# An antibody Fv on dihydroorotate dehydrogenase from Bacillota

## The surface beneath the binder

The surface covered by the binder combines short helical stretches with loops. It is rich in proline and other hydrophobic residues, but it also exposes backbone groups and a few charges. The target is dihydroorotate dehydrogenase from Bacillota, and the chain shown may be one domain of it. The binder is an antibody Fv with a heavy chain (HC) and a light chain (LC). Nothing here is measured: both the complex structures and the judgements of binding drawn from them are computed.

Target sequence: MSVFIVGADVLGNIPSNLTKAGVKSLQHFKGRKRVTEDIQIPPNTDLVLVITDYISHNIAEIIRRKAKEACLPVVFSKRSWSHLQEKIQPYISK

Starting binder: VH: QVQLQQPGAELVKPGASVKLSCKASGYTLTNSVMHWVKQRPGRGLEWIGRILPLDDLIKYNEKFKSKATLTVDKPSSTAYMQLSSLTSEDSAVYYCARSEVRRFNTMAYWGQGTTLTVSS VL: QAVVTQESALTTSPGETVTLTCRSSTGAVTKDNEVNWVQEKPDHLFTGLIGGTSDRFPGVPARFSGSLIGDKAALTITGAQTEDEAIYFCALFRYATAVFGGGTKLTVL

Predicted structure:
């Protein structure tokens, strides 16, 4: 599974825990980065994760629009592994 | 074991619509993608589109966007493709193909196909 | 839209190694294309072999391997078997959209 994470500057233990959960590719776009319409969802993305407590409104809206156009699922979560784990479980469960 | 069951054949008249089914067994349909593929003799394979039932997210090939409509009935684990305004160009074998759970851009498990004949 | 080109036909013998290729009209095939390889046997029996360019699906024999060679995707069958006689399609993904190649008919004599 390839995951695109949007939000937060520092992810802490989230990348290592996602890898343990079966995510094979991670890319991260920081949530307070200046937005110029040059943000692109990687072409092999299966799931977009938005870290809601560390993201600008403009970046969140751009990602919602781009994910809708690409027909990709979007999961919204706080920057905590326990909250994120619950939100991604439907996509990674057998 | 994953199995996809499709009816073997459908015979329909030009101008009608048809709804093709693909019943999944062996596990749930909701967290993997169902792809749909068209095969005509001498014309190879054409990808029609895909549906992710968990989020009702649908991507169509632009060529088929006005022809095909993808749906899922989650309780019966059955995916459907409706084809509208049928012509002889729609006569083909139509397959469903299921992705792996964590890799949506895969066509790992295939149904045996439905042969659609559009004839007067 | 991209045109994906495969060899029309190839002939091999039992025990030989054969490589099928898959080329895109829009440029080099890369890992972003997440190439799938699919086998068609009579009558309309389709089996997925490879996804993600090089990853065998469960139950696929180890003699099947996927790779990138130069600007093309490749399916290599190491030690071909008579049961490998089939038509092989590649599919290239980009932004959740797939394009199939024309298929390669492999004959094993």
């Amino acid at each position: 599974m390839s995951v695109f994470i949007v939000g937060a500057d520092v992810l802490g233990n989230i990348p290592s825990n996602l890898t343990k959960a079966g995510v094979k590719s991670l890319q991260h776009f920081k949530g307070r980065k200046r937005v110029t319409e040059d943000i692109q969802i990687p072409p092999n993305t299966d799931l977009v994760l938005v870290i809601t407590d560390y993201i600008s409104h403009n970046i969140a809206e751009i990602i919602r629009r781009k994910a809708k156009e690409a027909c990709l699922p979007v999961v919204f979560s706080k920057r905590s592994w326990s909250h994120l784990q619950e939100k991604i479980q439907p996509y990674i469960s057998k | 074991q994953v199995q996809l069951q499709q009816p073997g054949a459908e015979l329909v008249k030009p101008g009608a619509s048809v709804k093709l089914s693909c019943k999944a067994s062996g596990y749930t349909l909701t967290n993997s993608v169902m792809h749909w593929v068209k095969q005509r003799p001498g014309r190879g394979l054409e990808w029609i589109g895909r549906i992710l039932p968990l989020d009702d997210l649908i991507k169509y090939n632009e060529k088929f966007k006005s022809k095909a409509t993808l749906t899922v009935d989650k309780p019966s684990s059955t995916a459907y493709m409706q084809l509208s305004s049928l012509t002889s160009e729609d006569s083909a074998v139509y397959y469903c193909a299921r992705s792996e759970v964590r890799r949506f851009n895969t066509m790992a498990y295939w149904g045996q196909g439905t042969t659609l004949t559009v004839s007067s | 839209q991209a045109v994906v080109t495969q060899e029309s036909a190839l002939t091999t013998s039992p025990g030989e190694t054969v490589t099928l290729t898959c080329r895109s009209s829009t440029g080099a095939v890369t890992k972003d294309n997440e190439v799938n390889w699919v086998q068609e046997k009579p009558d309309h029996l389709f089996t997925g072999l490879i996804g993600g360019t090089s990853d065998r699906f469960p139950g696929v024999p180890a003699r099947f391997s996927g790779s990138l060679i130069g600007d093309k995707a490749a399916l290599t069958i190491t030690g071909a078997q008579t049961e490998d006689e089939a038509i092989y399609f590649c599919a290239l993904f980009r932004y959740a959209t797939a394009v199939f190649g024309g298929g390669t008919k492999l004959t094993v004599l």

Residues are numbered sequentially along each chain. In the starting model, HC Leu52, Leu54 and Leu57 lie over target residues Cys71, Leu72, Pro73, Pro90 and Tyr91. HC Arg50 hydrogen-bonds to the backbone of Cys71, and HC Asp55 to Tyr91. HC Phe104 lies beside target Asp46, while LC Asp32, Glu34 and Tyr95 cover Pro43 and Asn44. This design is the first template, and each variant is compared with the template of its moment.

## The C-terminal strip and the heavy-chain loops

Here HC isoleucine 58 to phenylalanine, HC valine 101 to phenylalanine and LC tyrosine 95 to phenylalanine together lower predicted binding. HC Val101 only grazes target Tyr91, Ile92 and Ser93; Phe101 gains fuller contact with Ile92, Ser93 and Lys94. Position 58 stays at the margin, near Cys71. LC Phe95 still covers Pro43, but the backbone hydrogen bond between these two residues disappears. Its loss may outweigh the added aromatic contact, though the three substitutions cannot be separated. The template is unchanged.

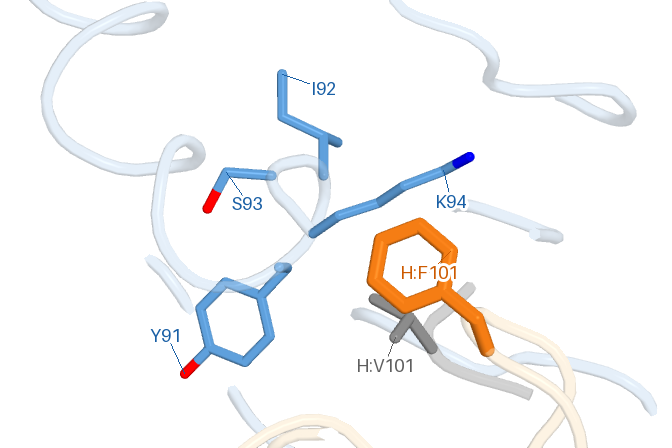
Close-up of HC valine 101 to phenylalanine beside target Tyr91, Ile92, Ser93 and Lys94, with the old side chain gray, the new one orange and the target's residues blue. Throughout, dashed lines are the polar contacts of just the one model drawn; the text goes by what most predictions agree on, which may be fewer bonds.

One would expect the variant with HC leucine 54 to asparagine, HC leucine 57 to phenylalanine and LC aspartate 32 to glycine to bind the target much more weakly than the template. In the template, HC Leu54 lies against target Pro90 and Tyr91, HC Leu57 covers Cys71, Leu72 and Pro73, and LC Asp32 touches Pro43. The variant's own placement is not reliable enough to read new contacts. Polar Asn54 probably suits the hydrophobic Pro90–Tyr91 patch poorly, but the share of each substitution is unknown. The starting design remains the template.

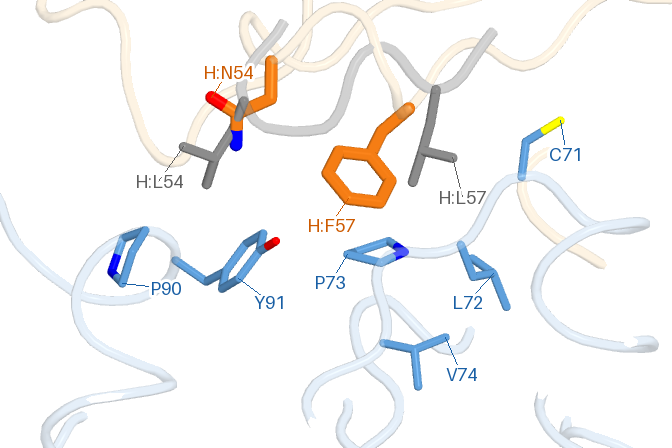
Close-up of HC leucine 57 to phenylalanine and HC leucine 54 to asparagine, with target Cys71, Leu72, Pro73, Pro90 and Tyr91 among the residues drawn.

The variant with HC glutamate 100 to glutamine, HC phenylalanine 104 to leucine and LC glutamate 34 to asparagine is annotated, by prediction, as strongly affinity-enhancing. HC Gln100 now lightly meets target Lys94, where Glu100 has no steady contact. HC Leu104 keeps both its contact with Asp46 and the hydrogen bond from its own backbone to that residue. LC Asn34 touches Asn44 more lightly than Glu34 does. Elsewhere, the HC Asn31 side chain bonds to the backbone of Lys94 and HC Val101 settles against Tyr91, while HC Arg102 loses its backbone bond with Met1. The smaller Leu104 may fit more easily beside Asp46, but the gain belongs to the set. All three substitutions pass into the new template.

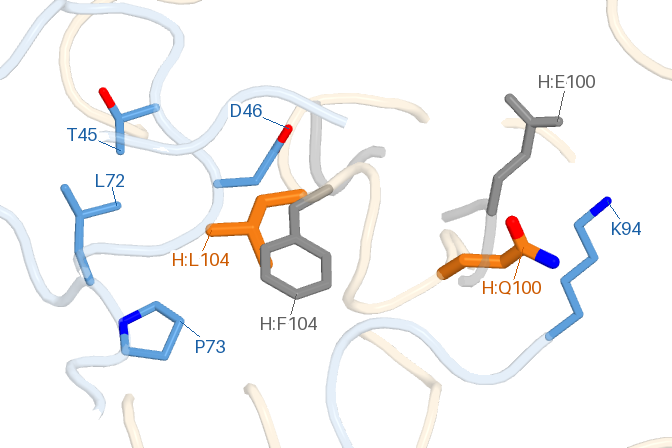
Close-up of HC phenylalanine 104 to leucine and HC glutamate 100 to glutamine, with target Asp46, Leu72, Pro73 and Lys94 among the residues drawn.

## The proline 43 loop and the leucine 72 patch

Per the model, binding after HC leucine 52 to isoleucine, LC asparagine 33 to tyrosine and LC alanine 96 to asparagine moves clearly upward relative to the template. HC Ile52 keeps the hydrophobic contact with target Pro73. LC Tyr33 hydrogen-bonds to Asn44 through its backbone, so its aromatic ring is not shown to make that bond. LC Asn96 rests against Leu72, whereas Ala96 only brushes Ala70. LC Asp55 also forms a salt bridge with Lys24, and LC Tyr95 a backbone bond with Pro43. The pairing of opposite charges plausibly helps, though no single substitution can claim the result. All three are carried forward with the earlier three.

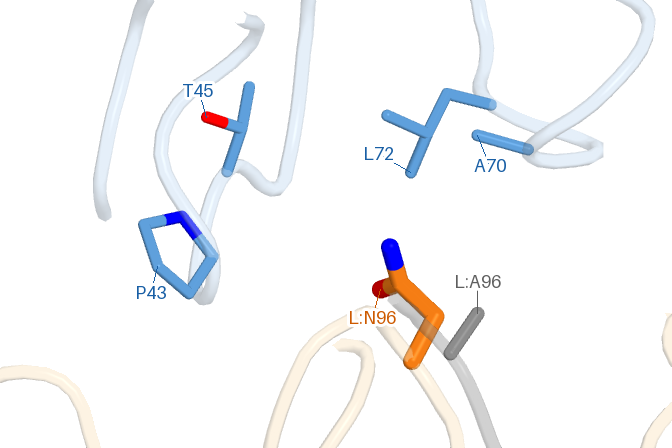
Close-up of LC alanine 96 to asparagine near target Pro43, Thr45, Ala70 and Leu72.

Carrying HC leucine 54 to arginine, HC aspartate 55 to tyrosine and LC asparagine 96 to isoleucine, the complex with the target is predicted to be far less stable than the template. The template has HC Leu54 against target Pro90 and Tyr91, HC Asp55 in contact with and hydrogen-bonded to Tyr91, and LC Asn96 against Leu72. What replaces these contacts cannot be read with confidence. A charged arginine is probably a poor substitute for leucine on the hydrophobic patch, but the other two substitutions may contribute as much. The template stands.

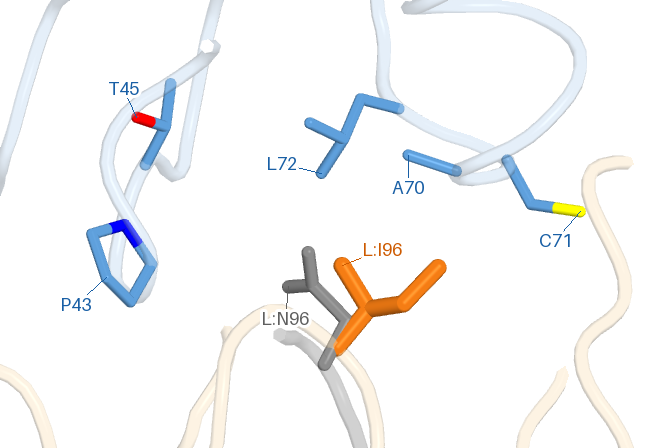
Close-up of LC asparagine 96 to isoleucine, laid onto the earlier design's pose, near target Pro43, Thr45, Ala70, Cys71 and Leu72.

The predicted affinity of the variant with HC aspartate 55 to isoleucine, LC aspartate 55 to tyrosine and LC tyrosine 95 to phenylalanine, set against the template, comes out behind. HC Ile55 touches target Pro73 and Tyr91 but cannot keep the side-chain hydrogen bond to Tyr91. LC Tyr55 has no steady contact, so the salt bridge with Lys24 is gone. LC Phe95 retains both its contact and its backbone bond with Pro43, and HC Leu104 gains contact with Pro73. The lost polar and charged pairings are a reasonable explanation, without showing which matters more. None of the substitutions is kept.

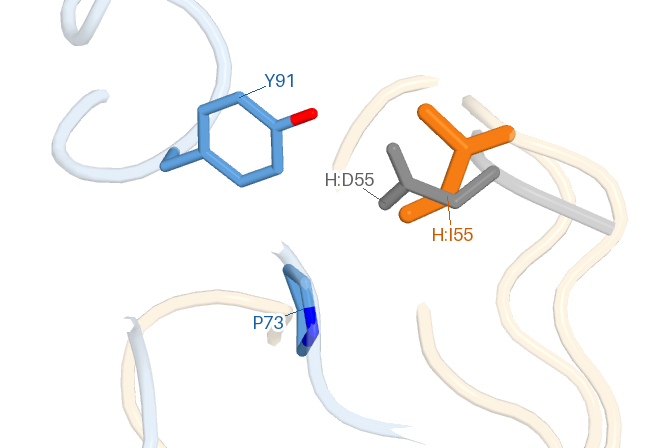
Close-up of HC aspartate 55 to isoleucine beside target Pro73 and Tyr91.

## The proline 73 ridge and its neighbours

Here HC isoleucine 52 to phenylalanine, HC leucine 57 to phenylalanine and HC arginine 102 to lysine together sharply lower predicted binding. HC Phe52 reaches target Tyr91 as well as Pro73, and HC Phe57 still covers Cys71, Leu72 and Pro73. HC Lys102 contacts Met1 and Ile92, with a backbone bond to Met1 and a side-chain bond to the backbone of Ala21. Yet HC Arg50 loses its bond to the backbone of Cys71, LC Asn96 leaves Leu72, and HC Arg103 sits against Lys24, which carries the same charge. The two bulkier aromatic side chains may disturb their neighbours even while making contact themselves. The template does not change.

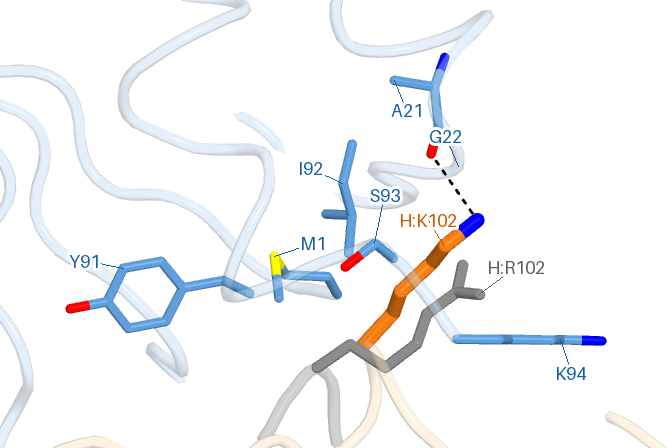
Close-up of HC arginine 102 to lysine near target Met1, Ala21, Ile92 and Lys94, among other residues.

One would expect the variant with HC arginine 50 to tyrosine, LC tyrosine 33 to asparagine and LC asparagine 96 to aspartate to bind the target far more weakly than the template. Three features are put at risk: the HC Arg50 side-chain bond to the backbone of target Cys71, the LC Tyr33 backbone bond to Asn44, and the contact of LC Asn96 with Leu72. Their fate is uncertain because the model does not settle the new interface. Asp96 adds a negative charge beside a hydrophobic leucine, a likely but unproven cost. The template is retained.

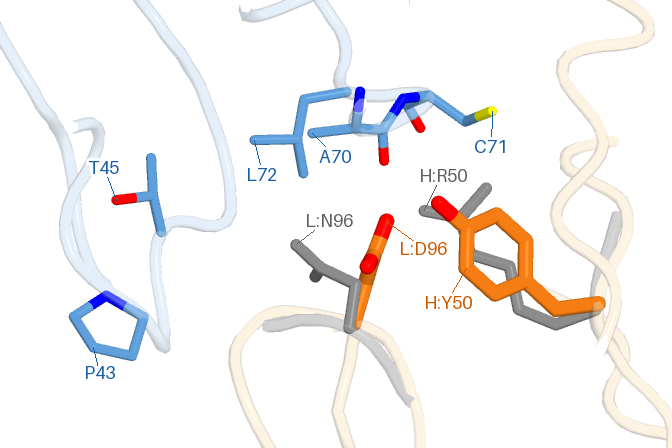
Close-up of LC asparagine 96 to aspartate and HC arginine 50 to tyrosine, laid onto the earlier design's pose, near target Pro43, Thr45, Ala70, Cys71 and Leu72.

The variant with HC leucine 57 to phenylalanine, LC arginine 94 to leucine and LC asparagine 96 to isoleucine is annotated, by prediction, as strongly affinity-lowering. HC Leu57 spans target Cys71, Leu72 and Pro73 in the template, LC Arg94 lightly meets Pro43 and Asn44, and LC Asn96 lies on Leu72. The new arrangement is too uncertain to trace contact by contact. Phenylalanine may be too large for the space leucine fills at position 57, though the light-chain substitutions could also be responsible. Nothing is carried forward.

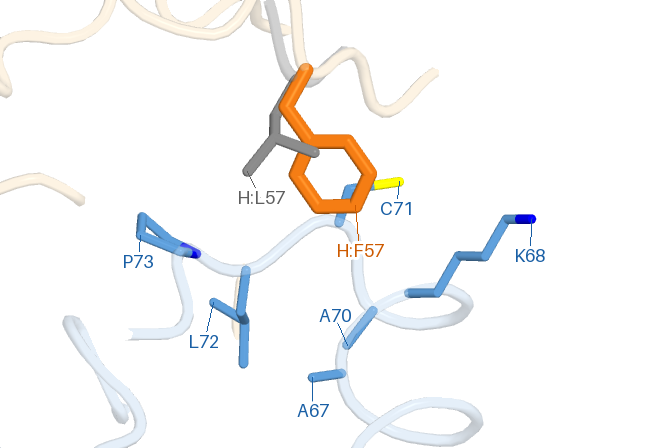
Close-up of HC leucine 57 to phenylalanine, laid onto the earlier design's pose, with target Ala70, Cys71, Leu72 and Pro73 among the residues drawn.

Per the model, binding after HC arginine 50 to tyrosine, HC leucine 57 to tyrosine and LC tyrosine 33 to leucine moves far downward relative to the template. Arg50 and Leu57 both serve the stretch around target Cys71, one through a hydrogen bond to its backbone and the other through hydrophobic contact. LC Tyr33 bonds to Asn44 through its backbone. No dependable picture of the replacements emerges. Tyrosine lacks arginine's positive charge and long, flexible chain, so it may not replace the bond at position 50. The template holds.

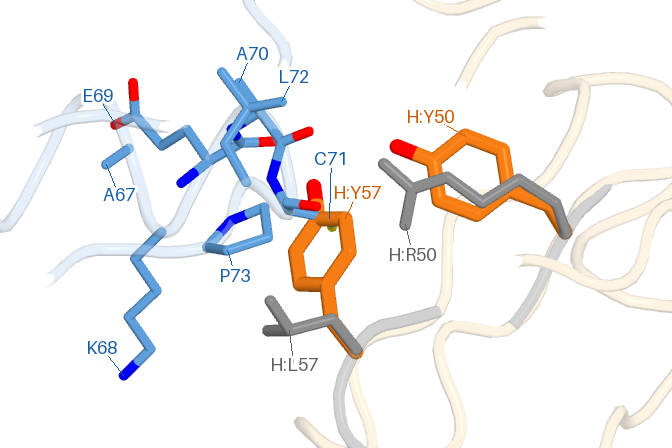
Close-up of HC leucine 57 to tyrosine and HC arginine 50 to tyrosine, laid onto the earlier design's pose, with target Ala70, Cys71, Leu72 and Pro73 among the residues drawn.

## From leucine 72 across to tyrosine 91

Carrying HC leucine 54 to isoleucine, LC tyrosine 95 to phenylalanine and LC asparagine 96 to leucine, the complex is predicted to be far less stable than the template. HC Ile54 still covers target Pro90 and Tyr91, and LC Leu96 still covers Leu72. LC Phe95 even broadens its contact to Ile41, Ala70 and Leu72 while keeping Pro43 and its backbone bond. HC Arg50 and Lys59 gain side-chain bonds to the backbones of Ala70 and Glu69. Against this, HC Val101 leaves Tyr91 and HC Leu104 loses its backbone bond to Asp46. These contacts do not explain so large a predicted drop. The template is unaltered.

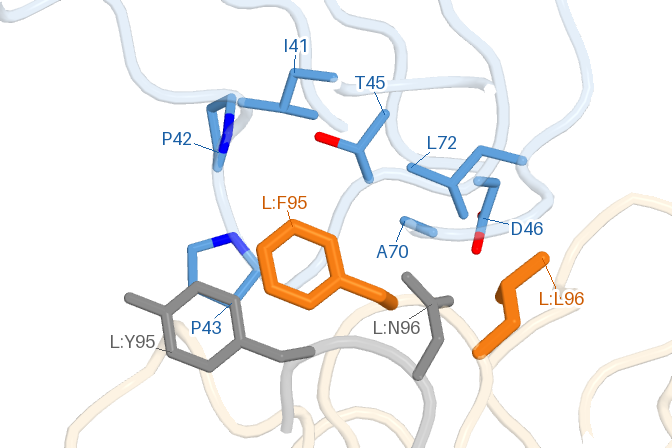
Close-up of LC tyrosine 95 to phenylalanine and LC asparagine 96 to leucine, with target Ile41, Pro43, Ala70 and Leu72 among the residues drawn.

The predicted affinity of the variant with HC aspartate 55 to histidine, LC aspartate 32 to serine and LC tyrosine 95 to phenylalanine comes out far behind the template. HC Asp55 normally contacts and hydrogen-bonds to target Tyr91. LC Asp32 contacts Pro43 and bonds to Asn44 through its backbone, and LC Tyr95 pairs with Pro43. The variant's interface is not modelled securely, so whether His55 or Ser32 restores anything stays open, and the contacts cannot account for the result. The substitutions are dropped.

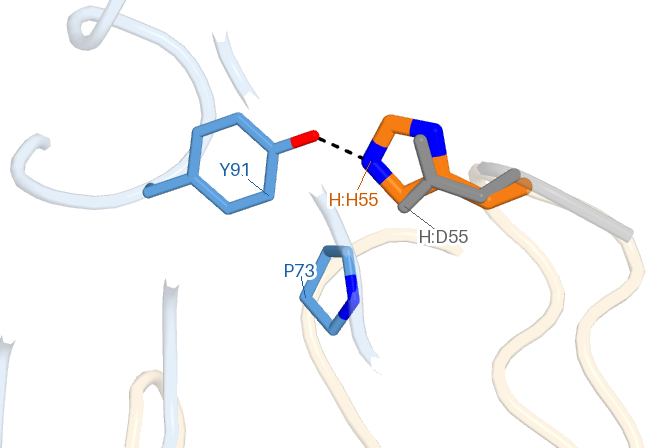
Close-up of HC aspartate 55 to histidine beside target Pro73 and Tyr91.

## The N-terminal edge and the lysines

Here HC lysine 59 to valine, HC arginine 102 to histidine and HC arginine 103 to tyrosine together greatly lower predicted binding. HC Val59 still touches target Cys71. HC His102 exchanges contact with Met1 and Lys94 for contact with Ile92 and a side-chain bond to its backbone. HC Tyr103 bonds to the backbone of Met1 and rests against it, where Arg103 only skims Met1 and Asp46. HC Val101, however, loses Tyr91. The new hydrogen bonds do not translate into better predicted binding, and the contacts leave the size of the drop unexplained. The template remains in place.

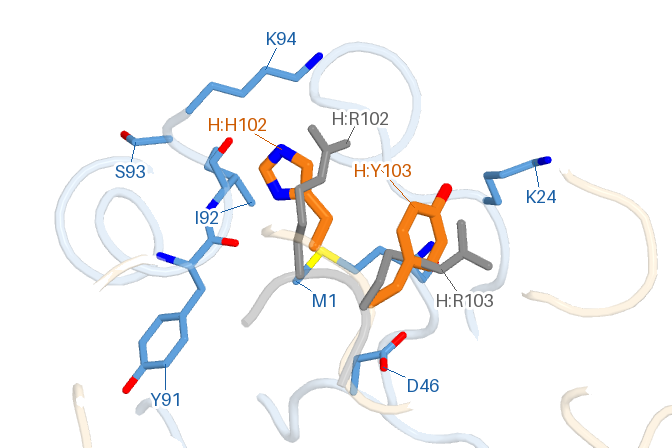
Close-up of HC arginine 102 to histidine and HC arginine 103 to tyrosine, with target Met1, Asp46, Ile92 and Lys94 among the residues drawn.

One would expect the variant with HC leucine 57 to serine, HC arginine 103 to lysine and LC aspartate 32 to glycine to bind the target much more weakly than the template. HC Leu57 is the main hydrophobic cover for target Cys71, Leu72 and Pro73, HC Arg103 is peripheral, and LC Asp32 serves Pro43 and Asn44. The variant's contacts cannot be assigned reliably. Small, polar Ser57 presumably leaves the hydrophobic patch poorly covered, although Gly32 may share the blame. The template is kept.

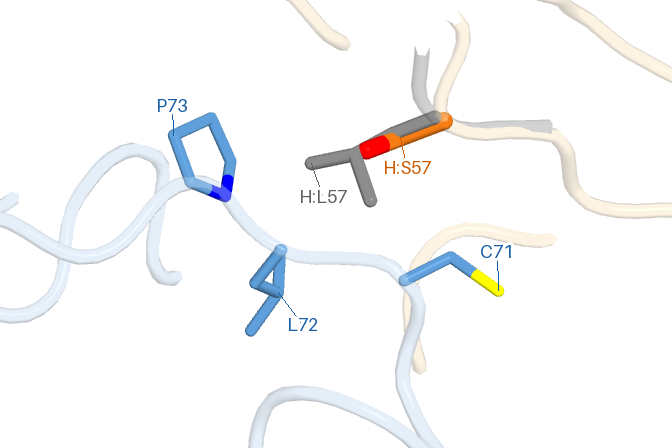
Close-up of HC leucine 57 to serine, laid onto the earlier design's pose, near target Cys71, Leu72 and Pro73.

The variant with HC leucine 104 to isoleucine, LC arginine 94 to tyrosine and LC asparagine 96 to histidine is annotated, by prediction, as affinity-preserving. HC Ile104 repeats leucine's contact with target Asp46 and its backbone bond. LC Tyr94 has no steady contact, in place of arginine's light one. LC His96 touches Thr45 and Leu72, and its side chain bonds to the backbone of Pro43, but LC Tyr95 loses its own backbone bond there. HC Arg50 gains contact with Cys71. Gains and losses may simply offset each other. With no predicted advantage, the substitutions are not adopted.

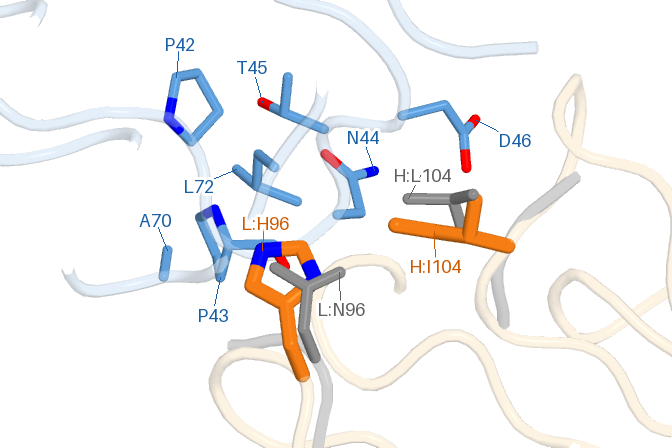
Close-up of LC asparagine 96 to histidine and HC leucine 104 to isoleucine, with target Pro43, Thr45, Asp46 and Leu72 among the residues drawn.

Per the model, binding after HC asparagine 31 to aspartate, HC arginine 103 to serine and HC threonine 106 to serine moves downward relative to the template. HC Asn31 bonds through its side chain to the backbone of target Lys94; Asp31 has no steady contact. HC Ser103 only skims Asp46, and position 106 lies away from the interface before and after. HC Val101 also leaves Tyr91, and LC Asn96 leaves Leu72. Aspartate lacks asparagine's amide group, which may explain the missing bond. The template is again unchanged.

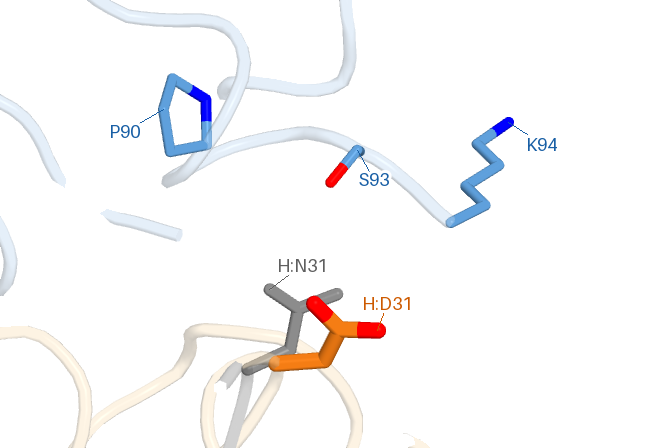
Close-up of HC asparagine 31 to aspartate near target Pro90, Ser93 and Lys94.

## The complete interface

The overall best design is therefore the template carrying HC Ile52, Gln100 and Leu104 with LC Tyr33, Asn34 and Asn96. Its predicted binding is far stronger than that of the starting design, and its modelled interface is confident.

Final binder: VH: QVQLQQPGAELVKPGASVKLSCKASGYTLTNSVMHWVKQRPGRGLEWIGRIIPLDDLIKYNEKFKSKATLTVDKPSSTAYMQLSSLTSEDSAVYYCARSQVRRLNTMAYWGQGTTLTVSS VL: QAVVTQESALTTSPGETVTLTCRSSTGAVTKDYNVNWVQEKPDHLFTGLIGGTSDRFPGVPARFSGSLIGDKAALTITGAQTEDEAIYFCALFRYNTAVFGGGTKLTVL

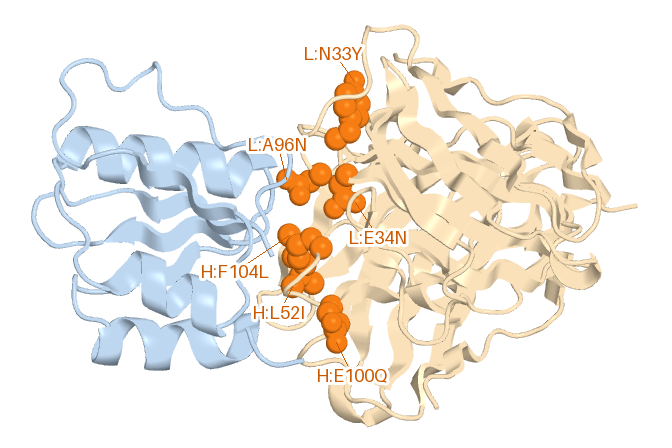
The whole final complex, with the target pale blue, the binder pale orange and the side chains that differ from the start shown as orange spheres.

## What this target wants from a binder

The predictions favor compact hydrophobic side chains over the proline-rich surface: leucine at HC 54 and 57, and isoleucine at HC 52. Phenylalanine at 52, and phenylalanine, tyrosine or serine at 57, appear only in variants with much weaker predicted binding. So do asparagine, arginine and even isoleucine at 54. Leucine serves well at HC 104, with isoleucine a plausible equal.

Around this core, the predictions favor side chains that reach the target's polar groups: HC Arg50 for the Cys71 backbone, HC Asn31 for the Lys94 backbone, HC Asp55 for Tyr91 and LC Asp55 for Lys24. On the light chain, they favor keeping Asp32, Tyr33 and Tyr95 along the Pro43–Asn44 loop. At LC 96 they favor asparagine, with histidine a possible alternative; isoleucine, leucine and aspartate occur only in much weaker predicted binders.

The predictions advise against oversized aromatics on the proline ridge, polar replacements for its leucines, and the loss of well-placed charges. They also warn against counting contacts alone, since some variants gain contacts and still fall behind. Because substitutions are always tested in groups, these are preferences for positions in context, not proven effects of single residues.